# Nanobody substitutions against a DUF2258 domain

The starting design was a nanobody (VHH) set against a DUF2258 domain-containing protein from unclassified Candidatus Hadarchaeia, possibly a single domain of that protein.

Target sequence: MDITEFIGRSVNAPKFLGTLERQGWFVSYTILLAEKHVEDPEGKRIVVAVVLLGDYLWNIQTIRFEEVVYGAERTRRKKLENPPPEIAEKILEEIKHAFERAKELPDHIKKRLEEFKAQTATEAGSF

Starting nanobody: DVQLQASGGGSVQAGGSLRLSCVASQNIDDFRAMGWYRQVPGSQRERVALILLDREIYAGSVEGRFTISRDNAKNSIYLQMNNLKPEDSAVYYCRAFLFGEYWGQGTQVTVSS

Computed backbone of the complex, before any changes:
Amino acid sequence: MDITEFIGRSVNAPKFLGTLERQGWFVSYTILLAEKHVEDPEGKRIVVAVVLLGDYLWNIQTIRFEEVVYGAERTRRKKLENPPPEIAEKILEEIKHAFERAKELPDHIKKRLEEFKAQTATEAGSF
Amino acid sequence: DVQLQASGGGSVQAGGSLRLSCVASQNIDDFRAMGWYRQVPGSQRERVALILLDREIYAGSVEGRFTISRDNAKNSIYLQMNNLKPEDSAVYYCRAFLFGEYWGQGTQVTVSS
């Protein structure tokens, strides 16, 4: 399962984020975001992995990589379309582990998912 | 520490417009989220609009009427509030998320009938 196969899937957000936090991720429970800074193999730059969950369905909405870009007066983060494979593989393993620990959903999220699917199916059936 | 300064509040008749501004003390390129919350006395602060990563998220009650935007060069975000209603009256706070959560001072918005 690659990183893109997690997109859209709901998790138990406290368990998912808590598992990532124990793996060394920085986590915000307020906006349901986790990030991890990883030095590339040559040690010349920092790659940032970012995971975002939706606050209604607790669905994984974003998994992306960034690189830290150092300027003379400001540091920026830039999207990184092709992260180093060894970093991507390690990050994938950590996300997969957290997903497996958090894939059993609490009842209130199951209910929201059922309601969302019913509403979406009705709207798609109307022309 | 991140310091946030909100401005642009005021009084306006229903149907009018206001634009709020929030200036950060540092580079907002690094912020994961920035946005606006509002509070009436006796209630909890509620999220009005948020830029989360590259996405804009609005409360249902303001969608279509309010627009959040950012200008990274000025370290600022804005809330354009159109077609204002009396129920939009509140103290509006800007909020930012980096590796911590930060609040600005509130700015009062009052909408008269």
């Amino acid at each position: 399962m690659d990183i893109t196969e997690f997109i859209g899937r709901s998790v138990n957000a406290p368990k998912f984020l808590g598992t990532l936090e124990r793996q060394g991720w920085f986590v915000s429970y307020t906006i349901l975001l986790a990030e991890k800074h990883v030095e590339d193999p040559e040690g010349k730059r920092i790659v940032v992995a970012v995971v975002l969950l939706g606050d209604y369905l607790w669905n994984i909405q974003t998994i992306r990589f960034e690189e830290v870009v150092y300027g003379a007066e400001r540091t920026r983060r830039k999207k990184l379309e092709n992260p180093p494979p060894e970093i991507a593989e390690k990050i994938l393993e950590e996300i997969k582990h957290a997903f497996e620990r958090a894939k059993e959903l609490p009842d209130h999220i199951k209910k929201r998912l059922e309601e969302f699917k019913a509403q979406t199916a009705t709207e798609a059936g109307s022309f | 520490d991140v310091q946030l300064q909100a401005s642009g509040g005021g009084s306006v008749q229903a149907g009018g417009s206001l634009r709020l501004s929030c200036v950060a003390s540092q580079n907002i390129d690094d912020f994961r989220a920035m946005g606006w919350y509002r509070q009436v006395p006796g209630s909890q602060r509620e999220r009005v609009a948020l830029i989360l990563l590259d996405r804009e998220i609005y409360a249902g009650s303001v969608e279509g009427r309010f627009t959040i935007s950012r200008d990274n060069a000025k370290n600022s975000i804005y809330l354009q509030m159109n077609n204002l209603k009396p129920e939009d009256s509140a103290v509006y706070y800007c909020r930012a998320f980096l590796f911590g959560e930060y609040w600005g001072q509130g700015t009062q918005v009052t909408v008269s009938s």

All structures and outcomes here were computed, and none was measured in a laboratory. Numbering runs sequentially along each chain and follows no antibody scheme.

The binder lay across the target's strands and neighbouring loops. In CDR1, its Asp29 formed a salt bridge with target Arg74, and its Arg32 with target Glu35 and Glu66. CDR2 covered a hydrophobic patch including target Ile31, Leu33, Val50 and Leu52, while CDR3 reached target Phe26, Thr30, Ile31 and Glu35. Framework Arg47 paired with target Asp55.

Each candidate carried one binder substitution and was compared with the template, the best design up to that point.

## 1. Leucine 52 to isoleucine

Binder Leu52, in CDR2, rested against target Ile31 and Leu52. With isoleucine there, the binder was predicted to perform like the template, which was kept. The new side chain held the same contacts, suggesting that either isomer suited this hydrophobic spot.

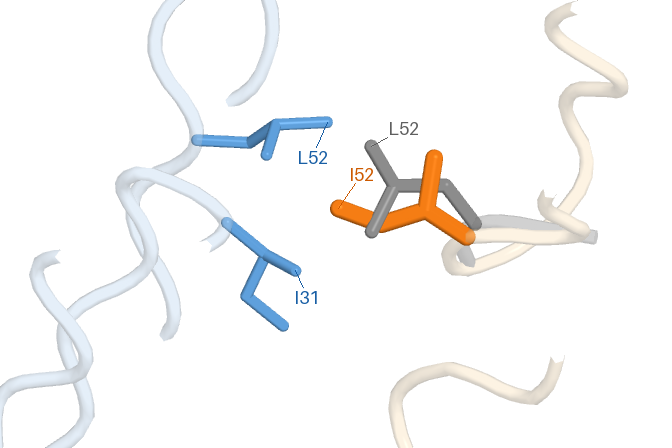
Leucine 52 to isoleucine beside target Ile31 and Leu52, with the old side chain gray, the new one orange and target residues blue. Only one of the repeated predictions is pictured each time, with dashes for its possible hydrogen bonds; the text follows the consensus of the predictions, so the two can differ.

## 2. Phenylalanine 99 to valine

Binder Phe99, in CDR3, lay against target Phe26 and Glu35. Carrying valine, the binder was expected to attach less firmly, and the substitution was dropped. No reliable placement on the target emerged. Valine was probably too short to replace the ring's broad contact.

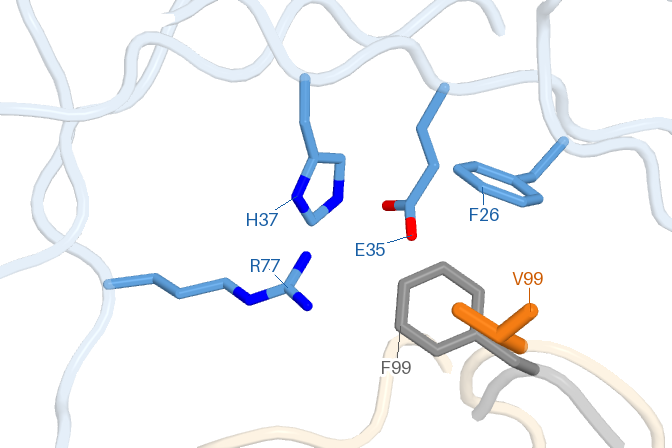
Phenylalanine 99 to valine, with target Phe26, Glu35, His37 and Arg77.

## 3. Aspartate 30 to serine

Binder Asp30, in CDR1, only grazed target Thr75 and Arg77. The serine variant's predicted affinity sank below the template's, so aspartate stayed. The complex could not be modelled with confidence. Such light contacts explained little, though a negative charge may have helped near the target's arginines.

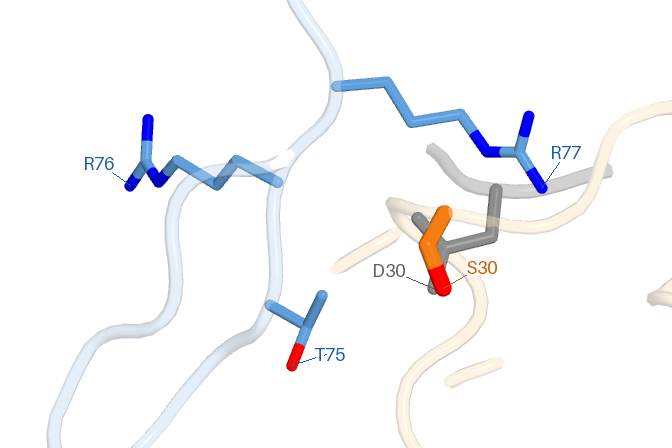
Aspartate 30 to serine, with target Thr75, Arg76 and Arg77.

## 4. Phenylalanine 97 to proline

Binder Phe97, in CDR3, covered target Thr30 and Ile31. Against the target, the proline form performed far worse than the template in the prediction and was discarded. Its position on the target was uncertain. Proline removed a large aromatic surface and may also have distorted the CDR3 backbone.

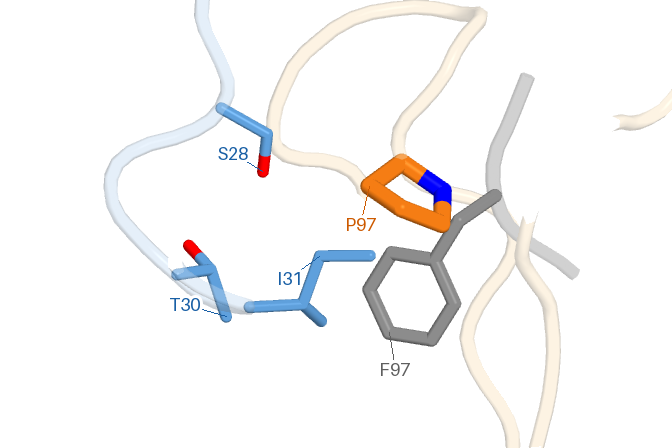
Phenylalanine 97 to proline, with target Ser28, Thr30 and Ile31.

## 5. Phenylalanine 99 to isoleucine

This candidate replaced the binder ring lying on target Phe26 and Glu35 with isoleucine. It was predicted to underperform the template by a wide margin and was set aside. No dependable binding arrangement was found. Like valine, isoleucine branches close to the backbone, and its hydrophobicity apparently could not make up for the missing ring.

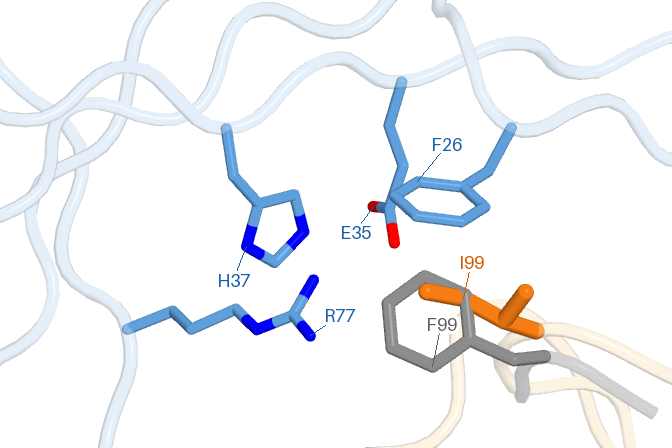
Phenylalanine 99 to isoleucine, with target Phe26, Glu35, His37 and Arg77.

## 6. Phenylalanine 99 to leucine

Leucine was next placed at binder position 99, where phenylalanine met target Phe26 and Glu35. This binder was expected to hold less firmly, so the template stood. Leucine still touched Phe26 but lost Glu35. With all three aliphatic replacements falling short, the site seemed to need a flat aromatic face.

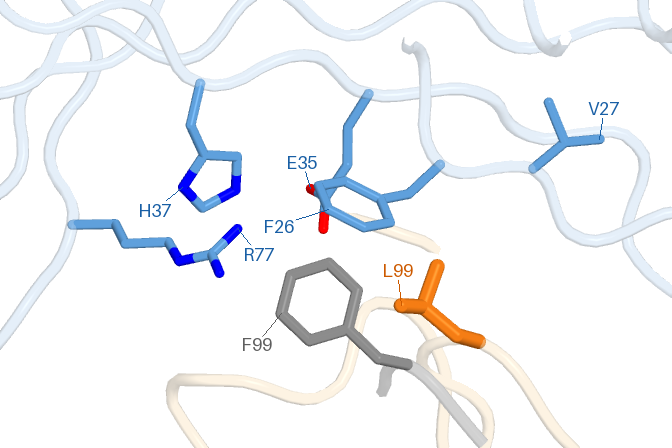
Phenylalanine 99 to leucine, with target Phe26, Val27, Glu35, His37 and Arg77.

## 7. Leucine 53 to threonine

Binder Leu53, in CDR2, nestled among target Leu33, Val50, Leu52, Thr62 and Arg64. With threonine, computed affinity fell far below the template's, and leucine was retained. The variant had no trustworthy docked structure. A small polar side chain probably left this largely hydrophobic patch poorly covered.

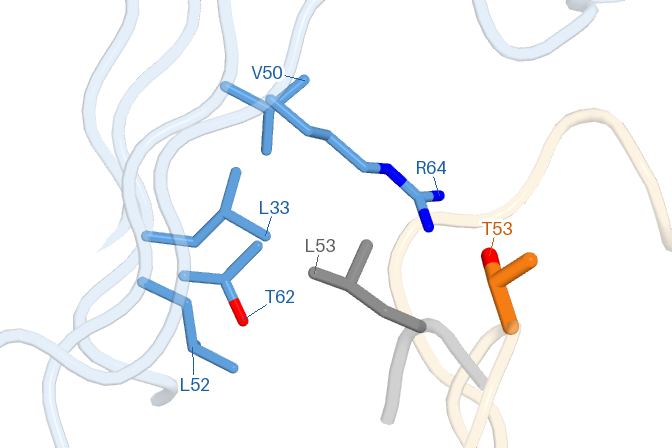
Leucine 53 to threonine, overlaid on the earlier design's pose, with target Leu33, Val50, Leu52, Thr62 and Arg64.

## 8. Arginine 95 to leucine

Binder Arg95, at the base of CDR3, just brushed target Thr30. The leucine form performed better in the prediction and became the template.

Leucine itself touched target Thr30 and Ile31 only lightly, but binder Tyr37 and Leu50 now settled against those residues, respectively. Removing a long, charged side chain may have let this target loop sit closer. The gain came despite losing the salt bridge between binder Arg47 and target Asp55.

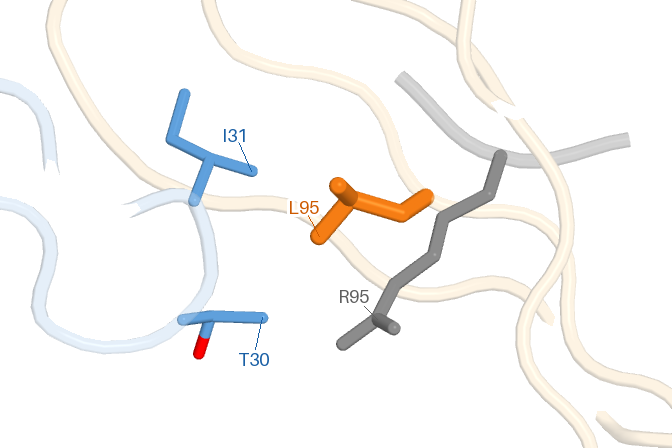
Arginine 95 to leucine, with target Thr30 and Ile31.

## 9. Leucine 98 to alanine

Binder Leu98, in CDR3, made marginal contact with target Arg77. With alanine, the binder was predicted to outperform the template, and the substitution was carried forward alongside Leu95. Alanine had no lasting target contact, but neighbouring binder Phe99 regained its packing on target Phe26. The benefit was probably indirect, with less bulk letting the loop seat its ring.

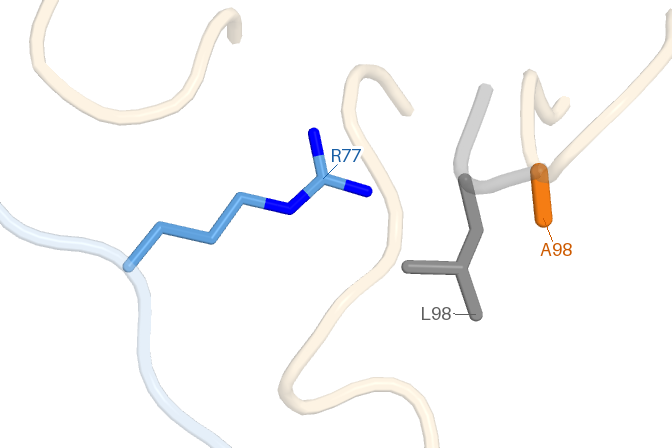
Leucine 98 to alanine, with target Arg77.

## 10. Leucine 50 to arginine

Binder Leu50, in CDR2, leaned on target Ile31. Carrying arginine, the binder was expected to attach less firmly, and the substitution was not kept. Arginine still touched Ile31 and added a salt bridge to target Asp55. The cost of shedding water from a charge beside a hydrophobic residue may have outweighed that pairing.

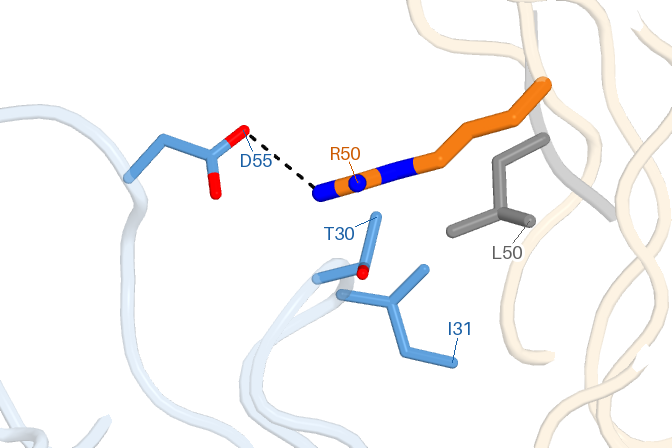
Arginine 50 in place of leucine, with target Thr30, Ile31 and Asp55.

## 11. Arginine 32 to serine

Binder Arg32, in CDR1, paired with target Glu35 and Glu66 and lay against Leu33 and the like-charged Arg77. The serine variant's predicted affinity stayed about level, leaving the template unchanged. Serine hydrogen-bonded to target Glu35 and Arg77 and touched Val50. These contacts, with relief from charge repulsion, plausibly offset the lost salt bridges.

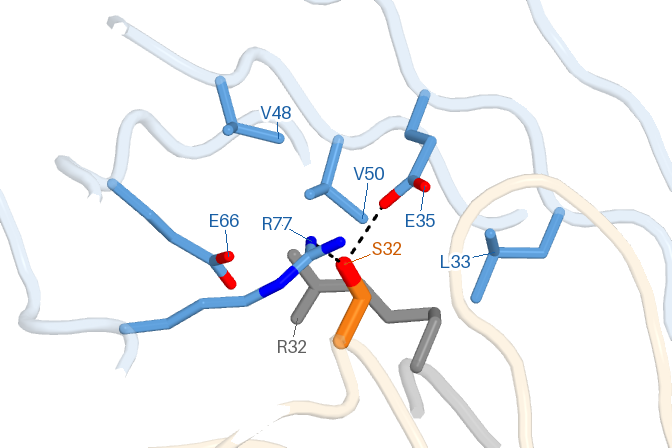
Arginine 32 to serine, with target Leu33, Glu35, Val50, Glu66 and Arg77.

## 12. Arginine 55 to leucine

In this template, binder Arg55 of CDR2 only skimmed target Leu52 and Gln61. The leucine form performed worse in the prediction and was dropped. Leucine made faint contact with target Thr62 and Arg64, while binder Tyr37 and Leu50 lost their hold on target Thr30 and Ile31. The interface may have shifted, but the local contacts did not explain why.

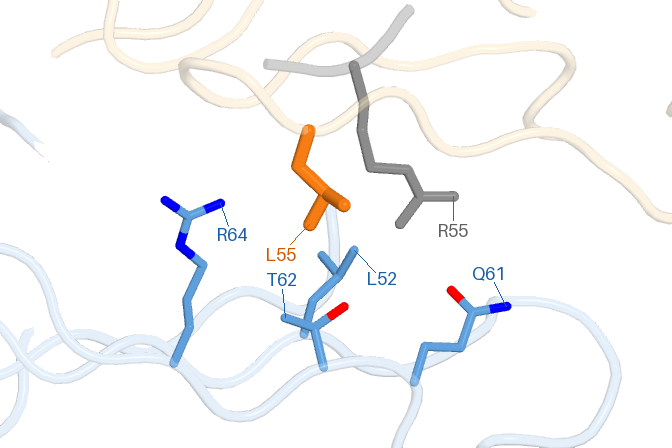
Arginine 55 to leucine, with target Leu52, Gln61, Thr62 and Arg64.

## 13. Leucine 95 to serine

Binder Leu95 by now packed against target Thr30. With serine, the binder was predicted to underperform the template, so leucine remained. Serine made no consistent contact with the target. This suggested that leucine had supplied useful nonpolar bulk, beyond merely removing arginine's charge.

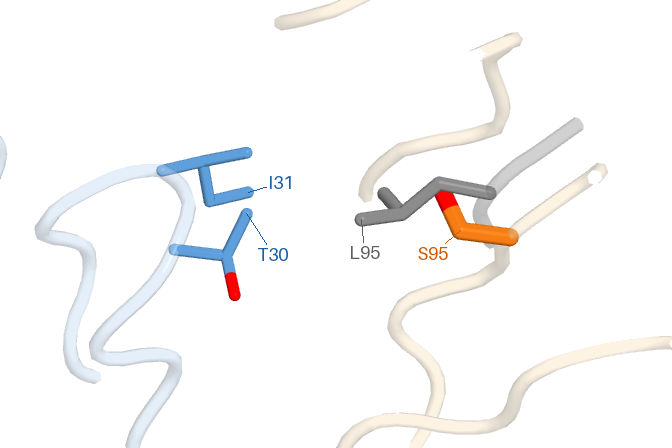
Leucine 95 to serine, with target Thr30 and Ile31.

## 14. Phenylalanine 97 to glutamate

Binder Phe97 now spanned target Phe26, Val27, Ser28, Ile31, Leu33 and Glu35. Carrying glutamate, the binder was expected to attach far less firmly and was set aside. Glutamate hydrogen-bonded to Ser28 but kept only Ile31 as a packing partner. As with proline, losing the ring was the likely cost, perhaps compounded by placing a negative charge near target Glu35.

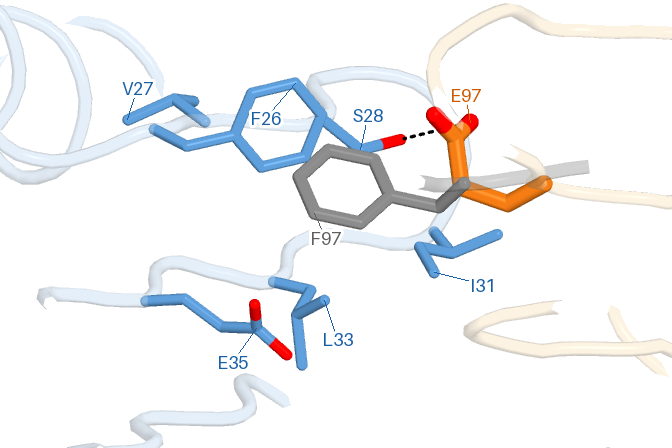
Phenylalanine 97 to glutamate, with target Phe26, Val27, Ser28, Ile31, Leu33 and Glu35.

## 15. Leucine 95 to valine

Valine replaced the binder leucine that rested on target Thr30. Computed affinity dropped far below the template's, and the substitution was discarded. Valine had no stable target contact, and binder Phe97 slipped off target Phe26 and Val27. Leucine's reach seemed to matter, and branching near the backbone may explain why valine fared even worse than serine.

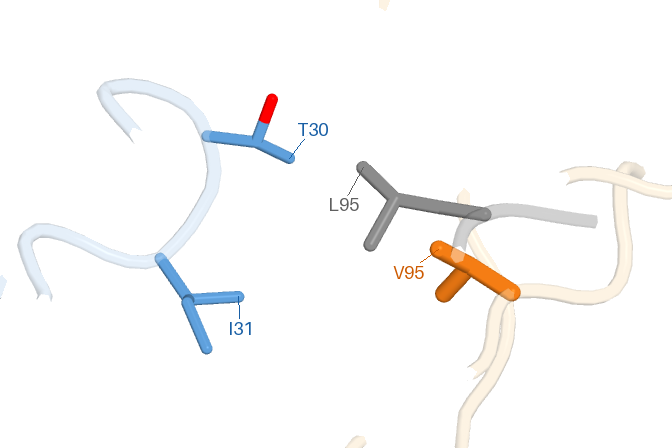
Leucine 95 to valine, with target Thr30 and Ile31.

## 16. Glycine 100 to aspartate

Binder Gly100, in CDR3, scarcely touched target Phe26. The aspartate form was predicted to perform on a par with the template, which was kept. Aspartate found no steady partner on the target, so it probably faced solvent, where its charge mattered little.

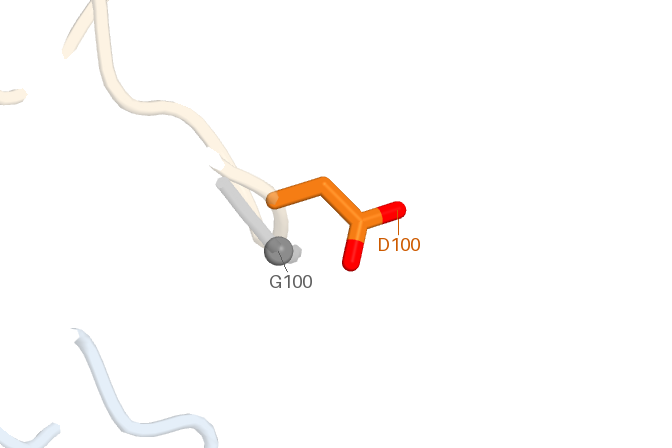
Glycine 100 to aspartate, with no target residue near enough to be drawn.

## 17. Leucine 52 to lysine

In this template, binder Leu52 sat against target Leu52. With lysine, the binder was predicted to underperform, so leucine stayed.

Lysine packed against target Ile31 and Leu52, hydrogen-bonded to the backbone of target Ile31 and Leu53, and paired with target Asp55. Meanwhile, binder Leu95 and Phe97 lost packing. Since isoleucine had been tolerated, the site probably preferred an uncharged hydrophobic residue, despite lysine's extra polar bonds.

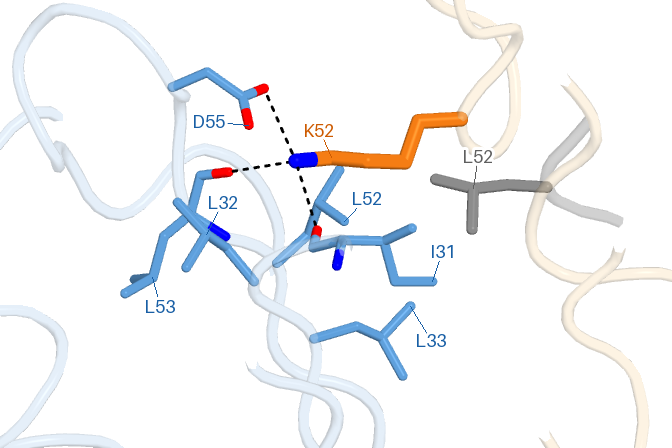
Leucine 52 to lysine, with target Ile31, Leu52, Leu53 and Asp55.

## 18. Leucine 53 to phenylalanine

Binder Leu53, well packed in the starting design, had no persistent target contact in this template. Carrying phenylalanine, the binder was expected to attach more firmly, and it became the template. The ring reached target Leu33, Val50, Leu52 and Arg64, although binder Phe97 lost contact with target Ile31. Together with the threonine result, this suggested that the patch rewarded hydrophobic bulk.

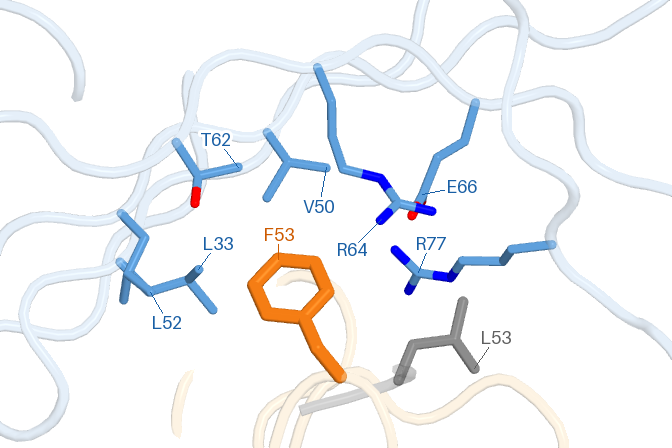
Leucine 53 to phenylalanine, with target Leu33, Val50, Leu52 and Arg64.

## 19. Arginine 32 to leucine

Binder Arg32 still formed salt bridges with target Glu35 and Glu66 while lying against Leu33 and Arg77. The leucine variant's predicted affinity remained roughly level, and arginine was retained. Leucine packed against target Leu33, Glu35 and Val50. As with serine, new contacts and the removal of repulsion from Arg77 apparently balanced the lost salt bridges.

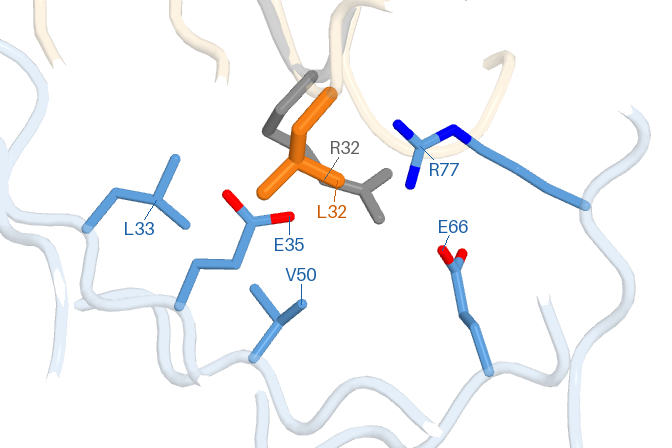
Arginine 32 to leucine, with target Leu33, Glu35, Val50, Glu66 and Arg77.

## The final design

The best design overall combined arginine 95 to leucine, leucine 98 to alanine and leucine 53 to phenylalanine. It was predicted to perform far better than the starting nanobody, and its interface was modelled with confidence.

Final nanobody: DVQLQASGGGSVQAGGSLRLSCVASQNIDDFRAMGWYRQVPGSQRERVALILFDREIYAGSVEGRFTISRDNAKNSIYLQMNNLKPEDSAVYYCLAFAFGEYWGQGTQVTVSS

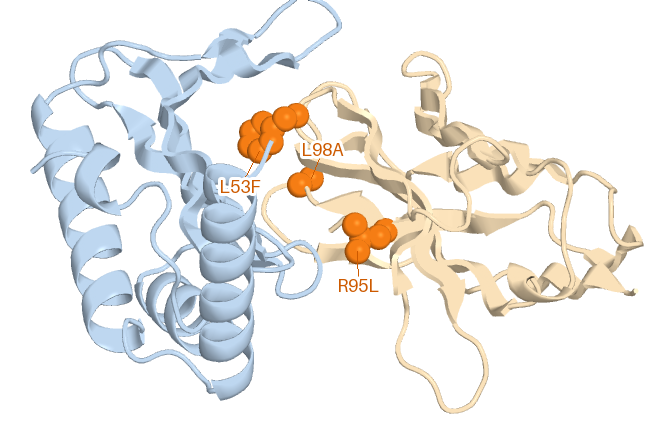
The whole final complex, with the target pale blue, the binder pale orange and side chains that differ from the start as orange spheres.

## What this target wants from a binder

The predictions favored aromatic rings at binder positions 53, 97 and 99, laid across the target's strands. In the final design, Phe53 covered target Leu33, Val50, Leu52 and Arg64. Phe97 covered target Phe26 through Ser28, Leu33 and Glu35, and Phe99 met target Phe26, Glu35, His37, Val48 and Arg77. Every replacement tried at 97 or 99 lowered predicted binding, as did threonine at 53.

Around target Thr30 and Ile31, the predictions favored medium-sized hydrophobic side chains on the binder: leucine at 50 and 95, and leucine or isoleucine at 52. Alanine was preferred to leucine at 98, probably because it left the neighbouring ring room to settle.

Among the binder's charged residues, Asp30 and Arg55 were better kept than exchanged for serine and leucine, respectively. Position 32 accepted arginine, serine or leucine, and position 100 accepted glycine or aspartate. The predictions argued against shortening Leu95 and against trading hydrophobic packing at 50 or 52 for a positive charge, even when it formed a salt bridge with target Asp55.